# An antibody Fv against ribosomal protein uL18

The starting design is an antibody Fv that lays its heavy-chain loops across the strands and an adjoining helix of its target, with the light chain at the edge of the site. The target is large ribosomal subunit protein uL18 from Nitratidesulfovibrio vulgaris. All structures and outcomes here are computed predictions, and none has been measured.

Target sequence: MTMTKNDARKRRKVRIRKKIAGSTERPRLVVYRSNLHVYAQIVDDATGATLVATSTLAIGKAQAGAHCNKAGAELVGKEIARLAGEKSIKRVVFDRNGYLYHGRIKAVADGAREGGLEF

Starting design: VH: QVQLQQSGPRLVRPSQTLSLTCAISGDSGVYFFGITSWIRQSPSRGLEWLGRTNRINRGGNKYAVSVESRITVNPDTSRNQFTLQLNSVTPEDTALYYCARMVPIIGSPGESFYWGQGTLVTVSS VL: QSALTQPASVSGSPGQSITISCTGTSSDIGLYNYVHWYQQHPDKAPKVLLYEVNKRSSGVSSRFSGSKSGNTASLTISGLQAEDQADYHCQSVDRNKEWVFGGGTKLTVL

A model of the two together, with the target as the first chain:
């Protein structure tokens, strides 16, 4: 039996979710990567609500240059931090969502820290 | 405009499985974010939350204790839709069923809310 | 049995202000700032008026306001109008991460 790339990510995501839990006071910053775009959202695990969200798609509609690469992922991180600040969210738990912590995923985290989020 | 279109049977026999679908149309970026909840309404119990799921955060699933042994709420990422399955139904599951989405406004800290049109499901012999 | 308690009915005349209460416990309304208010006209789906206690949904009149003190949340409608006649539901989240609804309040505009 062969496990697809997506199936492997789903198994990693389940393990990470069990170890990483957010709260209303410290919500969870979740990343998702498609072939075309990088997405980030901050979730309140008490309600499951998405408090703020952005992506290279959303940024690209508002300004040129947002691409699905490390630079675009860094912009996603900075933007999610800016949105979080507008909701008075200072601290999060970072959830790599089953992705390996490098490349675009790490770039989101780096941008978010640069934008003032603590994790 | 984002719309939630519900589909599913209006009559289900006791002990069978109730299956409902909530399809999202409109701005395709909206359904990546936020949560989908299933809520039902009956004269005797009012509004009753059944469960929720988050499309990109699988760990965000949560079900009401009253139905958690019988319920599944799943996203169908290939069809931009969410499903509710409620097993082993009884006449007390007769209700008007809604799907609802609570999503962040992109580029702002606000939220947007969308409700399906409702599906009246009768459970009877 | 609703987890949150609302009065069954409230009435007011056009132009008046009315308040609908929603009482829970320290394990729901008292625990989080997550109180939503829904307006529901006959044969229609509920519509979110307020979320997170006092934030208005897009397009909702400033006549609708919300507050919370301890375990009780309140929806206030000022300048009451005929189209405000509807059912109003409150909703919160409890410590078990479950959504909980009030029993609903029928508002009659006299």
């Amino acid at each position: 039996m062969t496990m697809t790339k997506n199936d492997a990510r789903k198994r990693r995501k389940v393990r990470i979710r069990k170890k990483i839990a957010g709260s209303t006071e410290r919500p969870r910053l979740v990343v998702y990567r498609s072939n075309l775009h990088v997405y980030a959202q901050i979730v309140d695990d008490a309600t499951g609500a998405t408090l703020v969200a952005t992506s290279t798609l959303a940024i690209g509609k508002a300004q040129a240059g947002a691409h699905c690469n490390k630079a675009g992922a860094e912009l996603v991180g900075k933007e999610i931090a800016r949105l979080a600040g507008e909701k008075s969210i200072k601290r999060v738990v970072f959830d790599r969502n089953g992705y390996l912590y490098h490349g675009r995923i790490k770039a989101v985290a780096d941008g978010a820290r640069e934008g003032g989020l603590e994790f | 405009q984002v719309q939630l279109q519900q589909s599913g049977p209006r009559l289900v026999r006791p002990s069978q499985t109730l299956s409902l679908t909530c399809a999202i149309s409109g701005d395709s970026g909206v359904y990546f974010f936020g949560i989908t909840s299933w809520i039902r309404q009956s004269p005797s119990r009012g509004l009753e939350w059944l469960g929720r799921t988050n499309r990109i955060n699988r760990g965000g699933n949560k079900y009401a204790v009253s139905v958690e042994s019988r319920i599944t709420v799943n996203p169908d990422t290939s069809r931009n839709q969410f499903t509710l399955q409620l097993n082993s139904v009884t006449p007390e599951d007769t209700a008007l069923y809604y799907c609802a989405r609570m999503v962040p406004i992109i580029g702002s800290p606000g939220e947007s809310f969308y409700w399906g049109q409702g599906t009246l499901v009768t459970v009877s012999s | 049995q609703s987890a949150l308690t609302q009065p069954a009915s409230v009435s007011g005349s056009p132009g008046q202000s009315i308040t609908i209460s929603c009482t829970g416990t320290s394990s729901d309304i008292g625990l989080y700032n997550y109180v939503h208010w829904y307006q529901q006209h006959p044969d229609k789906a509920p519509k979110v008026l307020l979320y997170e206690v006092n934030k208005r949904s897009s397009g909702v009149s400033s006549r609708f306001s919300g507050s919370k003190s301890g375990n009780t949340a309140s929806l206030t409608i000022s300048g009451l109008q005929a189209e405000d006649q509807a059912d109003y539901h409150c909703q919160s989240v409890d410590r078990n991460k479950e959504w909980v609804f009030g029993g609903g309040t029928k508002l009659t505009v006299l």

Numbering is sequential along each chain. Heavy-chain F32, F33 and I56 cover a patch around target Y32, Y39 and Q41, while light-chain E52 forms a salt bridge with target K87. Each candidate is built on and compared with the reference, the best design so far.

## CDR-H3 and the neighbouring loops

What happens with heavy-chain P104S and G107L, where the proline rests on target T50, V52 and A53 and the glycine grazes target A53, E79, R82 and L83?

The modelled interface deteriorates, and the starting design remains the reference. The antibody has no reliable placement. Losing the proline ring or crowding the glycine's space could be responsible.

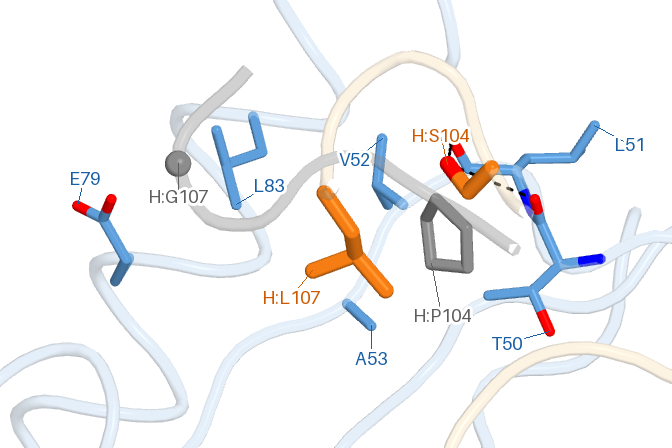
Heavy-chain P104S and G107L near target T50, V52, A53 and L83, with old side chains gray, new ones orange and target residues blue. The close-ups each come from a single predicted structure, whose polar contacts are dashed; the text counts only contacts that most of the models share.

What comes of heavy-chain N54H and P109T, given that the asparagine hydrogen-bonds to target Q41 and the proline lies against target E86 and K87, its backbone bonded to the latter?

The modelled interface improves, and this candidate becomes the reference. The histidine only brushes target V43, G48 and T50, while the threonine stays against target E86 and K87. Both hydrogen bonds disappear, so the contacts do not explain the gain.

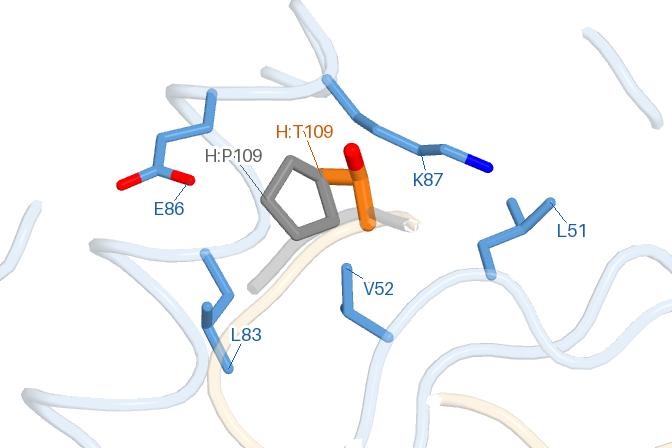
Heavy-chain P109T beside target L83, E86 and K87.

How do heavy-chain G29D, N57Y and I106P fare with light-chain K97G? On the target, the glycine grazes L57, the asparagine hydrogen-bonds to R28 and touches V43, the isoleucine meets A53, and the lysine lies against D45 and A46.

Together they improve the modelled interface, and all are carried forward. The aspartate hydrogen-bonds to target S55 and leans on L57, and the tyrosine covers target R28, V30 and V43. The proline meets target A58, while light-chain G97 makes little contact. Heavy-chain G107 also gains a backbone-to-backbone hydrogen bond with target A53. Broader packing and a stiffer CDR-H3 may both help, but no substitution can be credited alone.

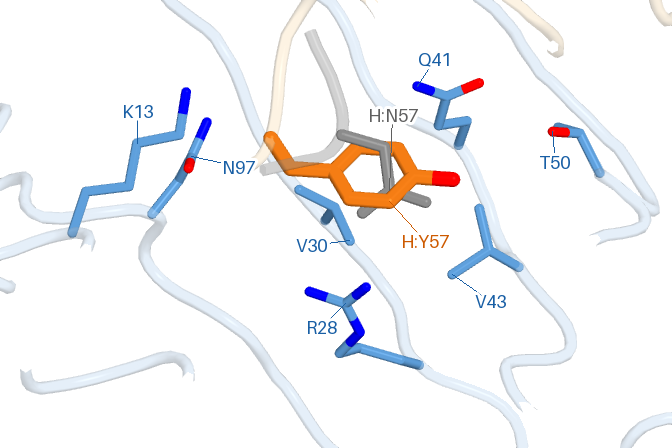
Heavy-chain N57Y among target R28, V30, Q41 and V43.

## CDR-H2 and the surrounding contacts

What does heavy-chain I56M do, where the isoleucine sits against target Y32 and Q41 and its backbone hydrogen-bonds to target K13 and N97?

It improves the modelled interface slightly and enters the reference. The methionine reaches across target V30, V31, Y32, Y39, A40 and Q41, keeping the backbone bond to N97. Its flexible, unbranched side chain probably follows the strand surface more closely.

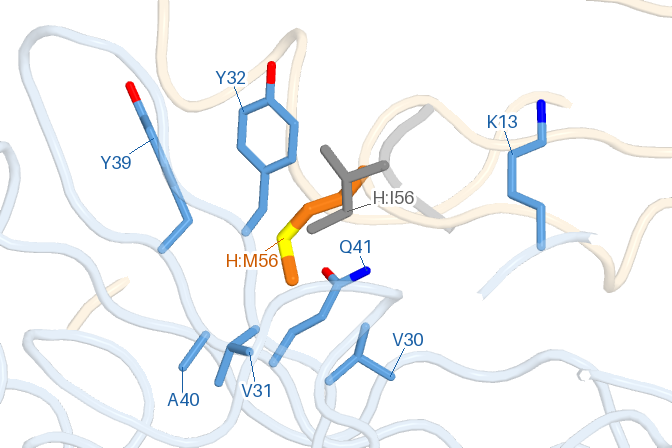
Heavy-chain I56M with target V30, V31, Y32, Y39, A40 and Q41.

What if heavy-chain M56L, P106I and T109V come with light-chain G97K? The methionine spans the target strands, the proline skims target A53 and A58, the threonine meets target E86 and K87, and the glycine grazes target A46.

The modelled interface deteriorates sharply, so the reference stands. The leucine reaches only target Y32 and Y39. The isoleucine and valine keep their predecessors' contacts, and the lysine regains target D45 and A46. Reduced strand coverage may contribute, as may lost hydrogen bonds to target S55 and Q41.

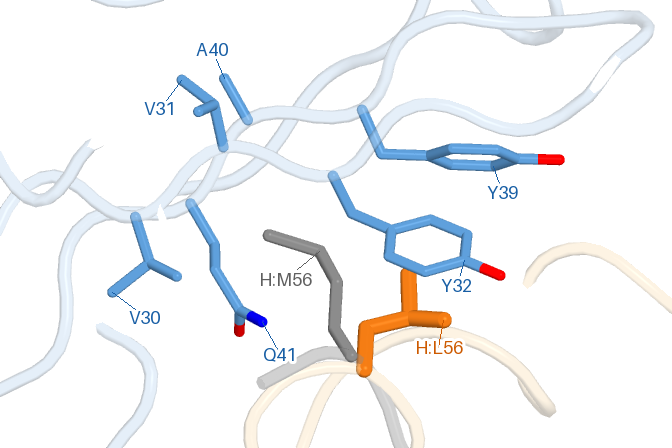
Heavy-chain M56L with target V30, Y32, Y39 and Q41.

Where do heavy-chain D29I, R55P and M56I lead alongside light-chain V93A? The aspartate bonds to target S55, the arginine brushes target Y32, the methionine covers the strands, and the valine rests on target T47.

They lead to a much poorer modelled interface and are dropped. No dependable pose emerges. Isoleucine at heavy-chain 56 is only slightly less favorable on its own, which suggests a cost from the other substitutions, perhaps proline distorting CDR-H2.

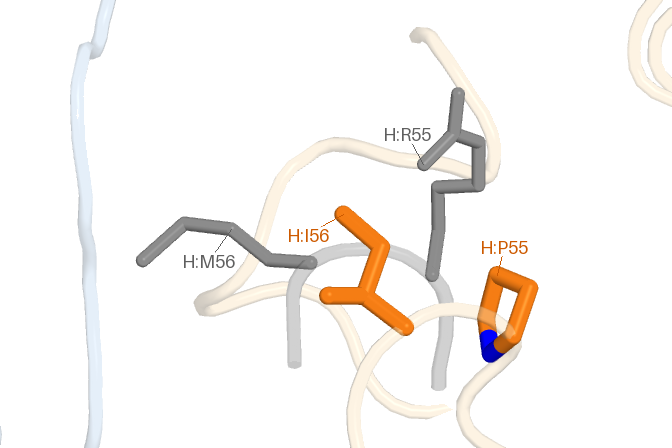
Heavy-chain M56I and R55P, with the old binder overlaid on the new pose and no target residue near enough to draw.

## Around the target strands

How does the design respond to heavy-chain I35V, at a residue that only skims target G48 and T50?

The modelled interface is essentially unchanged, and the reference keeps isoleucine. Valine makes the same faint contacts, so the missing carbon appears to matter little.

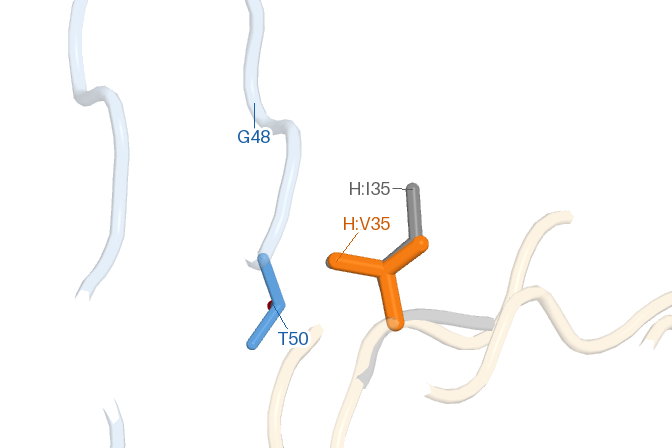
Heavy-chain I35V beside target G48 and T50.

What follows from heavy-chain R52D and G107D, where the arginine grazes target T47 and G48 and the glycine backbone hydrogen-bonds to target R82?

A large deterioration of the modelled interface follows, and neither is kept. The antibody's position becomes uncertain. As with leucine earlier, a side chain at heavy-chain 107 may not fit, though the charge reversal at heavy-chain 52 could equally be responsible.

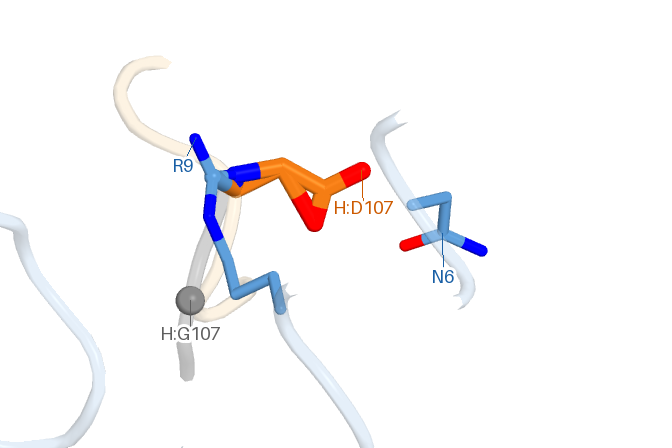
Heavy-chain G107D with target N6 and R9, the old binder overlaid on the new pose.

What is the effect of heavy-chain V30F, F33V, M56L and E111R? The original valine has no stable target contact, the phenylalanine covers target Y39, Q41, A53 and T54, the methionine spans the strands, and the glutamate brushes target T50.

The modelled interface deteriorates greatly, leaving the reference in place. Heavy-chain F30 finds no lasting partner, V33 retains only target Q41 and A53, and heavy-chain L56 keeps just target Y32 and the backbone bond to N97. The arginine bonds to the backbone of target T50 and L51 but approaches the positively charged target K87. Thinner packing and repulsion are both plausible costs.

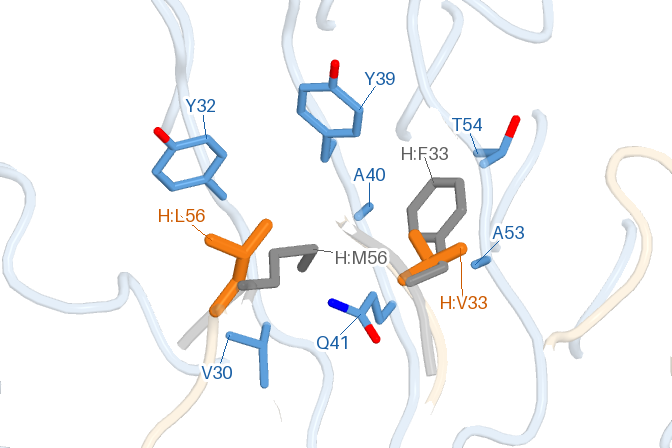
Heavy-chain M56L and F33V with target Y32, Y39, Q41, A53 and T54.

What about heavy-chain D29G, I35A, M56I and Y57F? On the target, the aspartate engages S55 and L57, the isoleucine skims G48 and T50, the methionine covers the strands, and the tyrosine lies on R28 and V30.

Here the modelled interface deteriorates, and the candidate is set aside. The glycine loses the bond to target S55, the alanine has no stable contact, and the new isoleucine's packing narrows to target Y32. The phenylalanine preserves the ring contacts. The losses, including the salt bridge to target K87, probably add up.

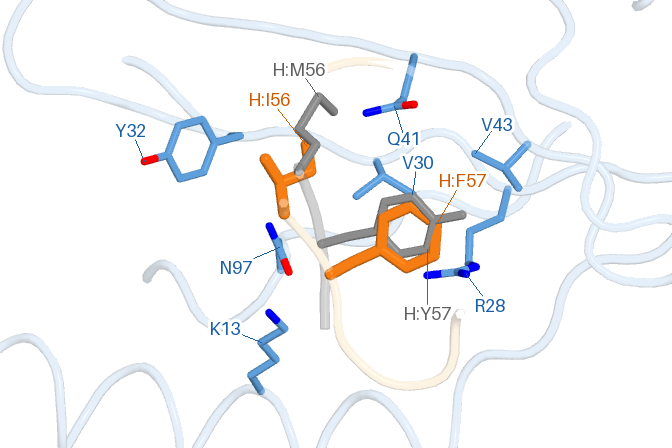
Heavy-chain M56I and Y57F with target R28, V30, Y32 and V43.

## The CDR-H1 aromatics and their neighbours

What do heavy-chain D29Q and F32W change, where the aspartate engages target S55 and L57 and the phenylalanine sits against target Y32 and Y39?

The modelled interface holds about level, and the reference is retained. Glutamine keeps the hydrogen bond to target S55, and tryptophan meets both tyrosines. This suggests that heavy-chain 29 need not be charged.

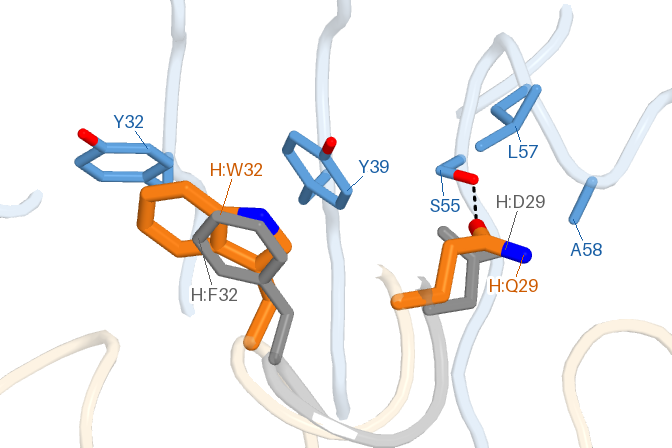
Heavy-chain D29Q and F32W with target Y32, Y39, S55 and L57.

And heavy-chain D29F and F32I, starting from those same contacts?

This pair makes the modelled interface deteriorate markedly and is not adopted. The phenylalanine touches target L57 without bonding to S55, and the isoleucine reaches only target Y39. The missing polar group, the missing ring at heavy-chain 32, or both may account for it.

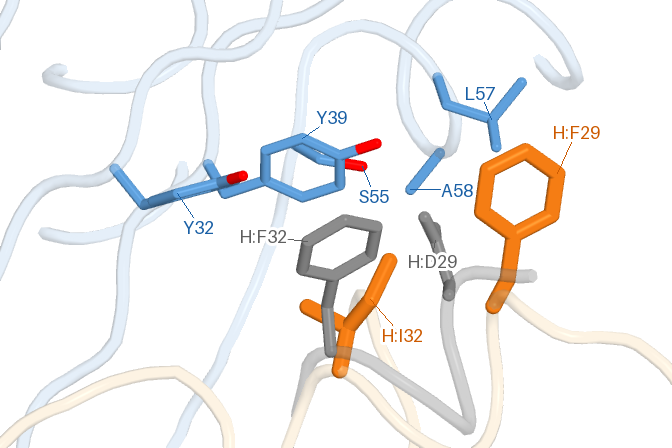
Heavy-chain D29F and F32I with target Y32, Y39, S55 and L57.

How does heavy-chain F33M turn out, replacing the ring that covers target Y39, Q41, A53 and T54?

It leaves the modelled interface much as it is, and the reference keeps phenylalanine. Methionine trades target Y39 for S55 and holds the other contacts, so a large nonpolar side chain seems sufficient.

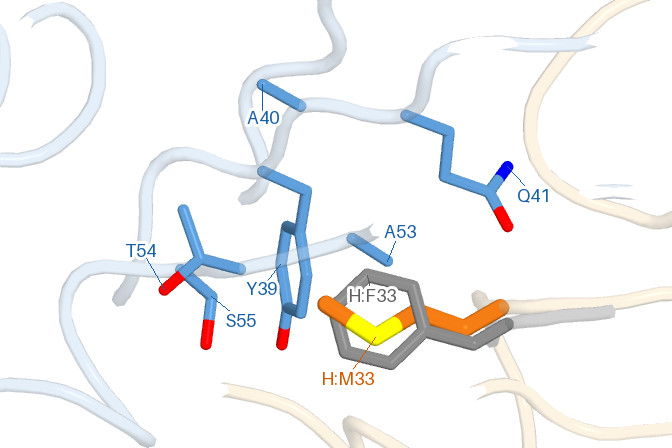
Heavy-chain F33M among target Y39, Q41, A53, T54 and S55.

What results from heavy-chain F33H, P104I and G107L with light-chain Y32I? On the target, the phenylalanine covers Y39, Q41, A53 and T54, the proline meets T50, V52 and A53, the glycine backbone bonds to R82, and the tyrosine rests on A46 and T47.

The modelled interface deteriorates severely, and the reference stays. With no trustworthy pose, the cause is unclear, though another setback involving heavy-chain 104 and 107 suggests that CDR-H3 shape matters.

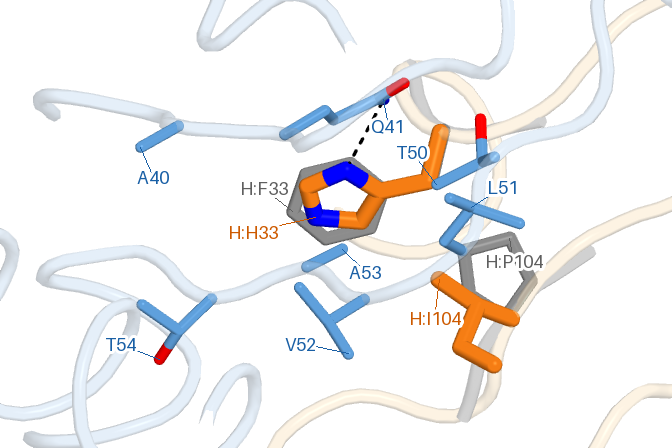
Heavy-chain F33H and P104I with target Q41, T50, V52, A53 and T54.

## The whole interface

The best design carries heavy-chain G29D, N54H, I56M, N57Y, I106P and P109T with light-chain K97G. Its modelled interface is confidently predicted and greatly improved over the start.

Final design: VH: QVQLQQSGPRLVRPSQTLSLTCAISGDSDVYFFGITSWIRQSPSRGLEWLGRTHRMYRGGNKYAVSVESRITVNPDTSRNQFTLQLNSVTPEDTALYYCARMVPIPGSTGESFYWGQGTLVTVSS VL: QSALTQPASVSGSPGQSITISCTGTSSDIGLYNYVHWYQQHPDKAPKVLLYEVNKRSSGVSSRFSGSKSGNTASLTISGLQAEDQADYHCQSVDRNGEWVFGGGTKLTVL

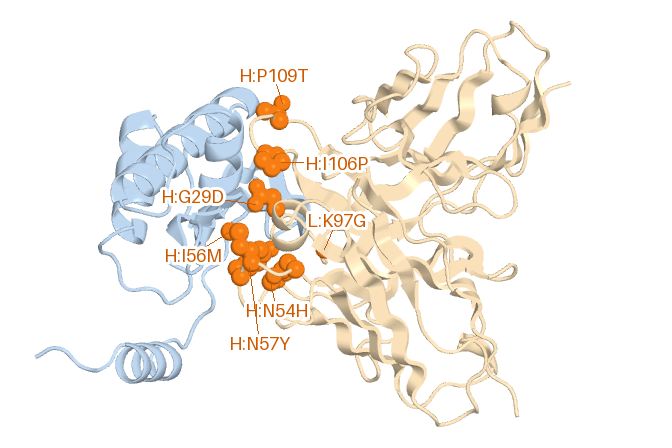
The final complex, with the target pale blue, the binder pale orange and side chains that differ from the start as orange spheres.

The predictions favor broad nonpolar coverage of the target strands around Y32, Y39 and Q41. On the heavy chain, that means an aromatic ring at 32, phenylalanine or methionine at 33, and methionine, narrowly over isoleucine, at 56. They also appear to favor a ring at heavy-chain 57 against target R28 and V30, and a hydrogen-bonding side chain at heavy-chain 29 facing target S55. Heavy-chain P104 and G107 hold CDR-H3 against the strand and helix, and light-chain E52 pairs with target K87.

The predictions disfavor candidates that replace heavy-chain P104 or G107, put smaller branched residues at heavy-chain 32 or 33, use leucine at heavy-chain 56, or add positive charge near target K87. These cautions all come from combined substitutions, so their individual costs remain uncertain.